The target is the resolvase/invertase-type recombinase catalytic domain-containing protein from Eubacteriales.

Target sequence: MRIGIYNHQHLRGGCPICTQTYVQGMIADGMKCMNRAKGIYGEDNEFVNYTDLGDYPSENLERPGFRRLMKDIEEDNLDVIVVITLDKITTDIDLLMETYQTIRKHNIQLITANDGKKAMEILDKALVKWQENSN

Starting minibinder sequence: QFVPGRVRIRVELRHIETGLVEEYDIAVKSPALKEERDVKDLMDLIWRLFREMYASYGYVPVRIEVIN

Predicted structure:
């Protein structure tokens, strides 16, 4: 399988690029996502890491790493997407639902490294409600 | 070519026993990226931290590069 790991680390206030703590956090989250995916799907898979680090607010979906992820989704180049938590995509509910709808349209599984299957069950129910209210 | 405030960096990690390769594509945006040396300093930091943090998992960084 081709497994995409998306990671986003927002640096507020123009924090200096040499801030070791932010880079460590980025790497640690990527490691958690990769290890979670390997625990579910095995190590013999193709892993692709997409990461946005820096002055990328949550509502900005023009982040280059996210744009590359969305391109691979639209081209049917991914089977699974892993994030540490859903807010790494966006904190805007409508934007999250639009993103998740696109992911599901392409038969891609979205999983979270921190929240497990219960969070995905909640997200699935929320998508159905969101689609009903948008009709 | 250098663009102030933005860079895209690729890191390749290789597992020393299995030969498995892990690739990281990192899009960075920061006002601290004022000149090419700032990018080099960032790449040195990223290399060191990947080496330190992935060593217990058997991975070592083998390539780091700016990508267009």
């Amino acid at each position: 399988m081709r497994i995409g790991i998306y990671n986003h680390q927002h640096l507020r206030g123009g924090c200096p690029i040499c801030t070791q703590t932010y880079v460590q956090g980025m790497i640690a989250d990527g490691m958690k996502c990769m290890n979670r995916a390997k625990g579910i799907y095995g190590e013999d898979n193709e892993f692709v890491n997409y990461t946005d680090l820096g002055d990328y607010p949550s509502e900005n979906l023009e982040r280059p790493g996210f744009r590359r992820l969305m391109k691979d989704i639209e081209e049917d180049n991914l089977d699974v997407i892993v994030v540490i938590t859903l807010d790494k995509i966006t904190t805007d509910i409508d934007l999250l639902m639009e993103t998740y709808q696109t992911i599901r349209k392409h038969n891609i599984q979205l999983i979270t490294a921190n929240d497990g299957k219960k969070a995905m069950e909640i997200l699935d129910k929320a998508l159905v409600k969101w689609q009903e209210n948008s009709n | 070519q250098f663009v102030p405030g933005r860079v895209r960096i690729r890191v390749e990690l290789r597992h020393i026993e299995t030969g498995l390769v892990e690739e990281y594509d990192i899009a960075v945006k920061s006002p601290a990226l004022k000149e090419e040396r700032d990018v080099k300093d960032l790449m040195d930091l990223i290399w060191r931290l990947f080496r330190e943090m992935y060593a217990s998992y058997g991975y070592v960084p083998v390539r780091i590069e700016v990508i267009n």

All structures and effects described here come from computation, and none has been measured in an experiment.

## Mutant 1

The binder substitutions V28->N + A32->W + L45->Y rank far lower than the starting sequence. Before the change, binder V28 rests against target L53, binder A32 grazes target P16, and L45, on the binder's helix, lies against target Q20 and V23. The mutant cannot be placed on the target with confidence. Added polarity or added bulk could be responsible, but the substitutions cannot be judged separately.

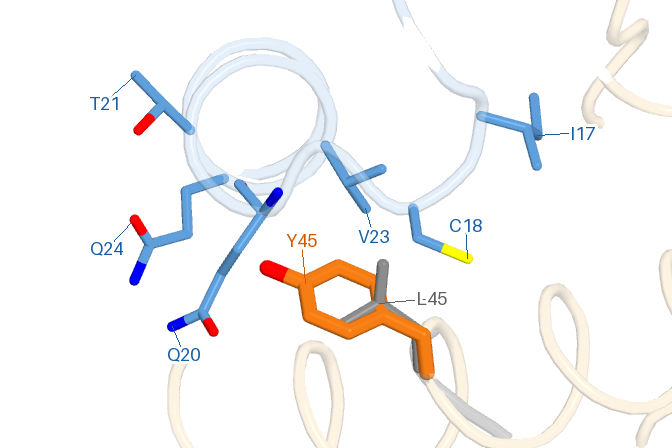
L45->Y laid onto the starting pose near target I17, Q20 and V23, with the old side chain gray, the new one orange and target residues blue. The close-ups each come from a single predicted structure, whose polar contacts are dashed; a bond that most other predictions lack is treated as absent in the text.

## Mutant 2

E22->W + A27->K + L45->V also ranks far lower. On the binder's second strand, E22 originally forms a salt bridge with target K38, while A27 makes backbone hydrogen bonds to target T51 and L53 and fits its methyl group against P64. No reliable pose emerges for the mutant. A lysine may be too long for the alanine's place, although either accompanying substitution could contribute.

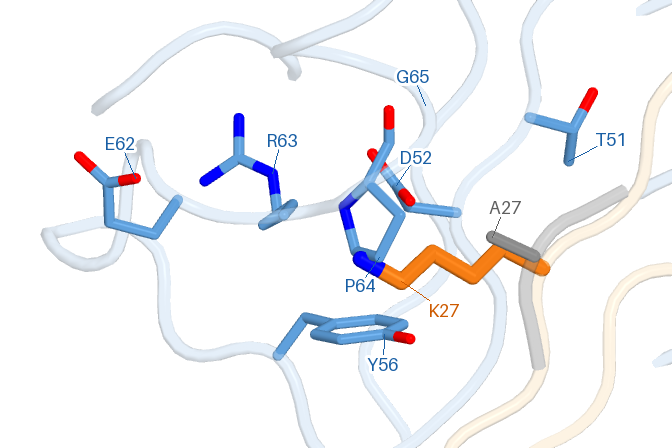
A27->K laid onto the starting pose, beside target T51, Y56 and P64.

## Mutant 3

With E23->V + V28->Y + K29->I, the design ranks far below the parent sequence. Binder E23 and K29 normally pair their backbones with the target, the first with N49 and the second with L53 and D55. The mutant docks differently and loses these bonds, and its Y28 lies on target I27 and M31, whereas the valine met L53. Side-chain changes can thus undo a pairing made by the backbone.

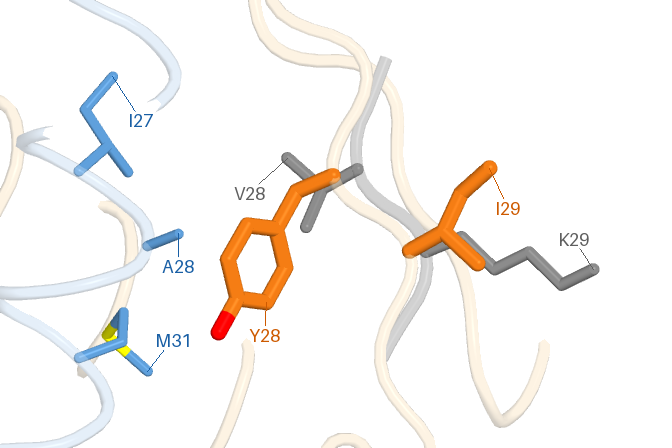
V28->Y + K29->I near target I27, A28 and M31, with the parent laid onto the mutant's pose.

## Mutant 4

A27->L alone ranks far lower. The leucine keeps none of the alanine's contacts with target T51, L53 and P64. The binder shifts, and the losses extend to the backbone bond between its D25 and target N49 and to the packing of its R8 and E22. The likely explanation is steric: the strands seem to pair only when the side chain facing target P64 is small.

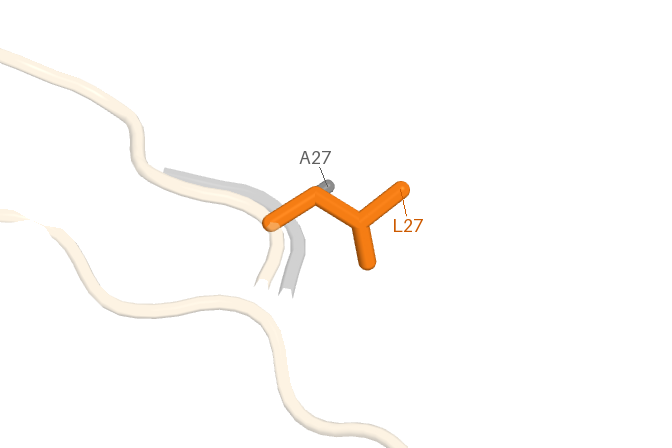
A27->L, with the parent laid onto the mutant's pose.

## Mutant 5

E22->V ranks far higher and becomes the parent sequence. The glutamate touches target M34 and pairs with K38, whereas the valine settles against target F47. Elsewhere, binder E23 gains a backbone hydrogen bond to target F47, and binder D25 and I46 gain packing against target R68 and V23, respectively. Valine is nonpolar and favors strand geometry, so it probably suits the aromatic neighbor and extends the strand pairing, benefits that appear to outweigh the lost salt bridge.

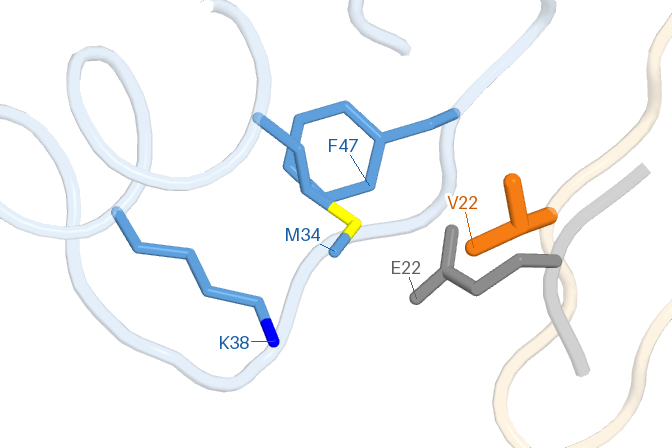
E22->V among target M34, K38 and F47.

## Mutant 6

Y54->F ranks far lower than the new parent sequence. From the binder's helix, Y54 covers target I27, M31 and M34. Without its hydroxyl, the binder adopts another pose, in which F54 meets target P16 and I17. The tyrosine shows no hydrogen bond to the target, so the contacts do not explain why this small change matters so much.

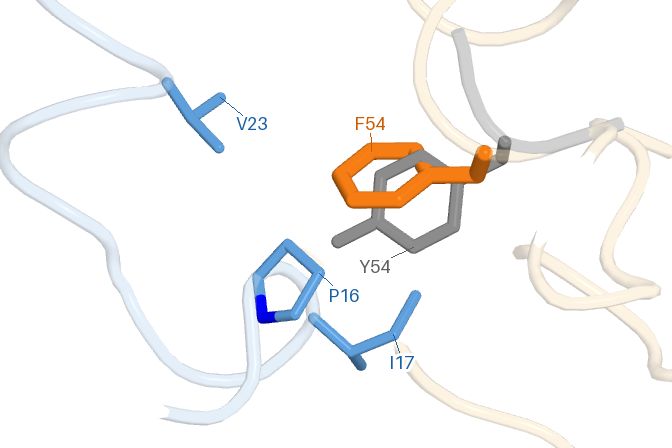
Y54->F near target P16, I17 and V23, with the parent laid onto the mutant's pose.

## Mutant 7

The substitution I46->E places the design far lower. In the parent, this helix residue makes a nonpolar contact with target V23, and with glutamate there is no dependable model of the complex. A carboxylate is costly to remove from water without a compensating partner, which may disturb the interface, the binder's own fold, or both.

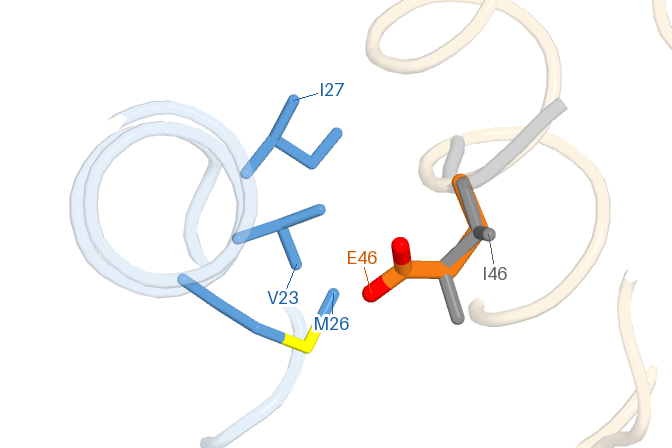
I46->E laid onto the parent's pose, facing target V23, M26 and I27.

## Mutant 8

K29->H + S30->F + L42->V ranks about level with the parent sequence and is not carried forward. Binder H29 preserves the lysine's backbone bonds to target L53 and D55. In the adjoining loop, F30 reaches target L11, T19, L53 and G54, where serine had no lasting contact. Meanwhile, binder position 42 gives up a faint touch on target V23, and binder M53 loses target M31. Gains and losses may cancel, or the added loop contacts may simply be worth little.

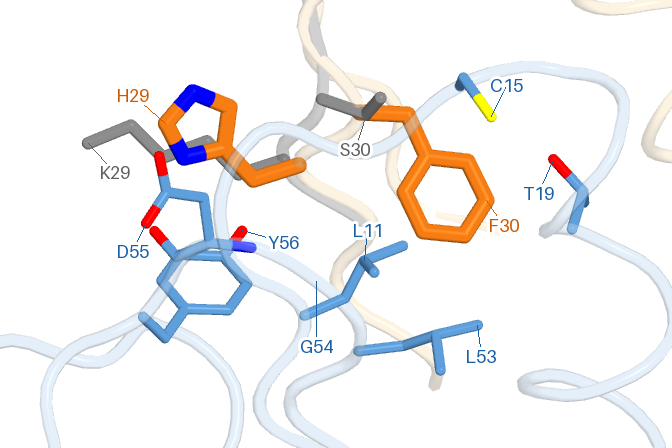
K29->H + S30->F beside target L11, T19, L53, G54, D55 and Y56.

## Mutant 9

L20->R leaves the rank essentially unchanged, and the parent sequence keeps its leucine. That residue only brushes the target loop of E43, D44 and N45, while arginine lies against D44 and forms a salt bridge with it. The charges are complementary, but an ion pair at the rim of an interface competes with water and probably adds little here.

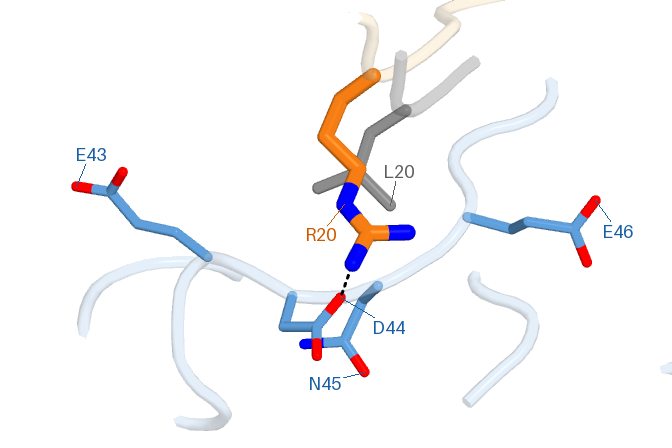
L20->R next to target E43, D44, N45 and E46.

## Mutant 10

V21->H + D38->F + L45->Y ranks far lower. In the parent, binder V21 pairs its backbone with target F47, binder L45 sits against target T19 and Q20, and binder D38 has no consistent partner on the target. The mutant's placement is uncertain. Tyrosine at position 45 accompanies the same result in mutant 1, which suggests that the ring fits poorly, though it is not isolated in either case.

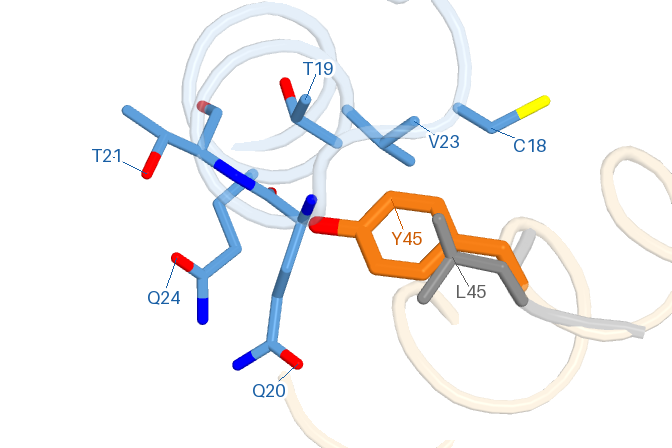
L45->Y laid onto the parent's pose, near target T19, Q20 and V23.

## Mutant 11

With E23->W, the design ranks about the same, and the substitution is not retained. Tryptophan keeps the glutamate's backbone bonds to target F47 and N49 and adds side-chain contact with target V48. Since two such different residues perform alike, this binder position seems to contribute mainly through its backbone.

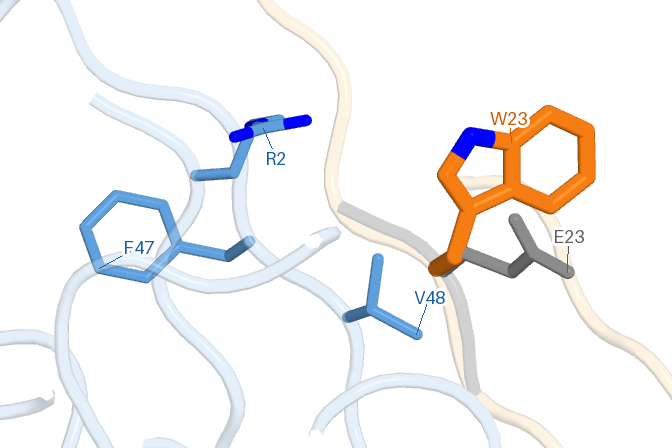
E23->W beside target R2, F47 and V48.

## Mutant 12

M53->L + Y54->F + Y57->I ranks far below the parent sequence. The original helix residues together cover target Q24, I27, A28, M31 and M34, and binder Y57 hydrogen-bonds to target N35. The mutant binds in a different modelled pose, with its new leucine on target T19 and L53 and its isoleucine on target P16. Y54->F is damaging by itself, so the cost of the other two substitutions remains unknown.

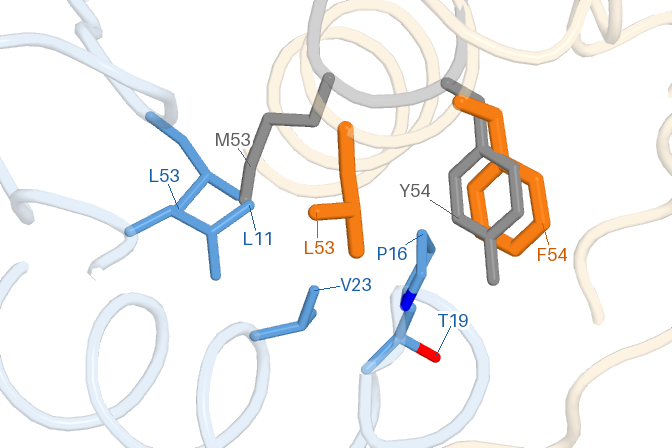
M53->L + Y54->F near target P16, T19 and L53, with the parent laid onto the mutant's pose.

## Mutant 13

The combination D25->Q + F50->W + M53->F ranks far lower. Neutral Q25 still touches target R68 but lacks the aspartate's salt bridge to it and its backbone bond to target N49. Binder W50 meets target I27 and M31 in place of M26 and I27, and binder F53 loses the methionine's hold on the target helix. Binder V22 and E23 also part from target F47. Larger rings may keep the helix and strand from seating together, and the lost charge may add to the cost.

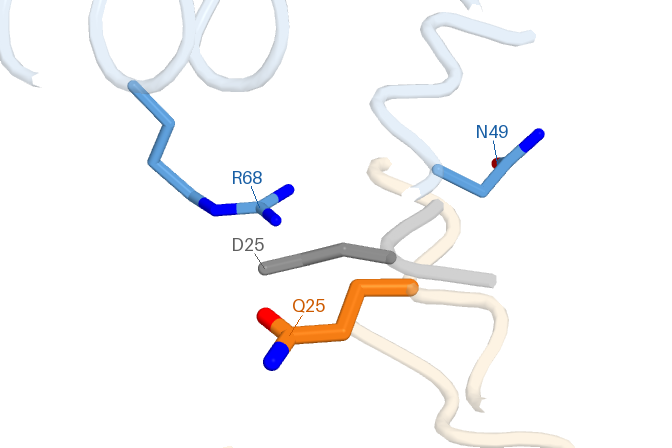
D25->Q beside target N49 and R68.

## Mutant 14

D25->T + A32->L + F50->M comes out far lower in rank. Threonine removes the charge that pairs with target R68, leucine enlarges a loop residue near target P16, and flexible methionine replaces the ring lying on target M26 and I27. Any of these could matter, and without a trustworthy pose the new contacts cannot be read.

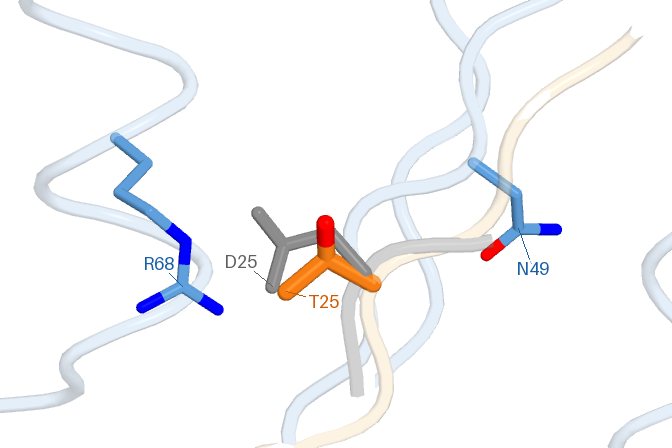
D25->T laid onto the parent's pose, near target N49 and R68.

## Mutant 15

L20->Y + D25->S + I26->M likewise ranks far lower. Binder L20 is peripheral in the parent, but I26 nestles among target M26, T51 and L53, and D25 pairs with target R68. The mutant has no well-defined position on the target. Mutants 13 to 15 all neutralize binder position 25, which points to a need for its charge, although each carries other substitutions.

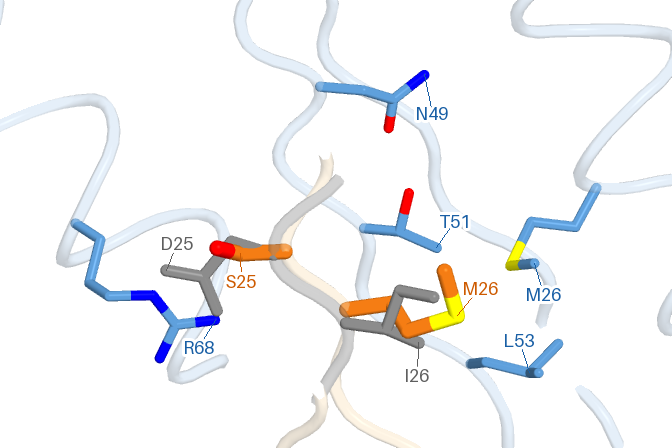
D25->S + I26->M laid onto the parent's pose, with target M26, N49, T51, L53 and R68.

## Mutant 16

A27->N + R48->Q + Y59->W ranks far lower than the parent sequence. Binder N27 loses the alanine's strand pairing, and binder W59 loses the tyrosine's hydrogen bond to target K38. In the rearranged complex, binder Q48 hydrogen-bonds to target N49, T51 and R68, formerly partners of the binder's strand. The result agrees with mutant 4 in suggesting little room at position 27.

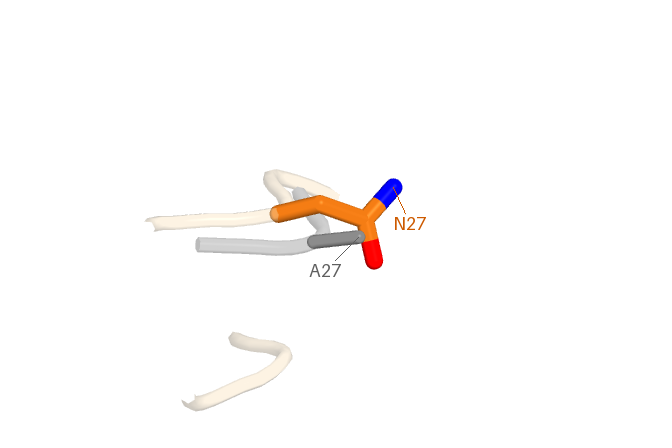
A27->N, with the parent laid onto the mutant's pose.

## Mutant 17

R8->D + E23->I + D25->E ranks higher, and all three substitutions are kept. On the binder's first strand, R8 holds a positive charge close to target R68, and aspartate turns that encounter into a salt bridge. Binder E25 preserves its own bridge to R68 and the backbone bonds to target N49 and T51, while binder I23 stays paired and adds contact with target V48.

Farther along, binder A27, S30 and A32 gain contacts with target Y56, L11 and G14, respectively, as binder K29 and I46 let go of target D55 and V23. Relief of charge repulsion is a plausible source of the improvement, but no mutant tests it alone.

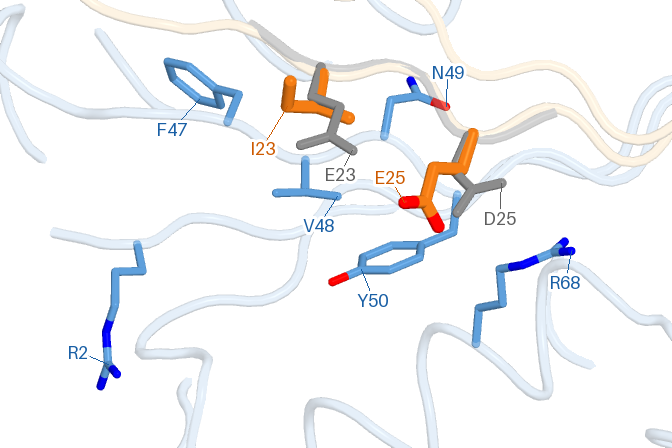
E23->I + D25->E along target F47, V48, N49 and R68.

## Recognition of the target

The best design overall is mutant 17, which carries R8->D + E22->V + E23->I + D25->E relative to the start. It ranks far higher than the starting sequence, and its interface is predicted with confidence.

Final sequence: QFVPGRVDIRVELRHIETGLVVIYEIAVKSPALKEERDVKDLMDLIWRLFREMYASYGYVPVRIEVIN

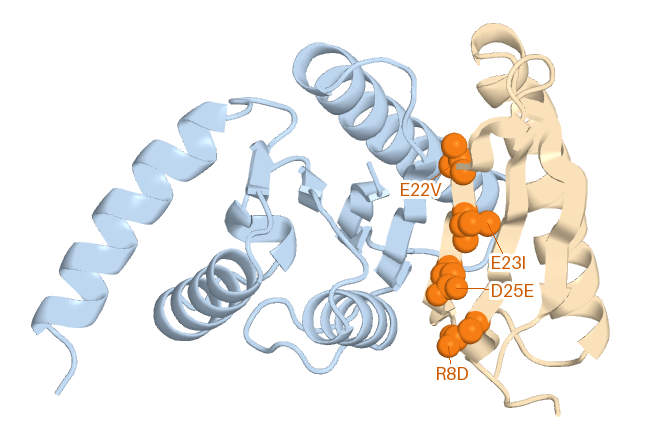
The whole final complex, with the target pale blue, the binder pale orange and the side chains that differ from the start as orange spheres.

The predictions favor a binder whose second strand pairs with the target strand from F47 to L53, using the backbones of binder positions 21, 23, 25, 27 and 29. Along this strand, they prefer valine to glutamate at 22, against target M34 and F47, and a small alanine at 27, against target P64. Position 23 accepts quite different side chains. Target R68 appears best served by acidic residues at binder positions 8 and 25, although that evidence comes from combined substitutions.

The binder's helix supplies the other half of the modelled interface. Its L45, L49, F50, M53, Y54 and Y57 lay aliphatic and aromatic side chains along the target helix from T19 to N35, with tyrosine strongly preferred to phenylalanine at 54.

The predictions disfavor bulk at binder position 27 and an acidic residue at 46, and, less certainly, a neutral residue at 25 or larger rings on the helix face. Extra contacts at the margins, such as a salt bridge from position 20 or an aromatic ring at 30, bring no evident gain in predicted binding.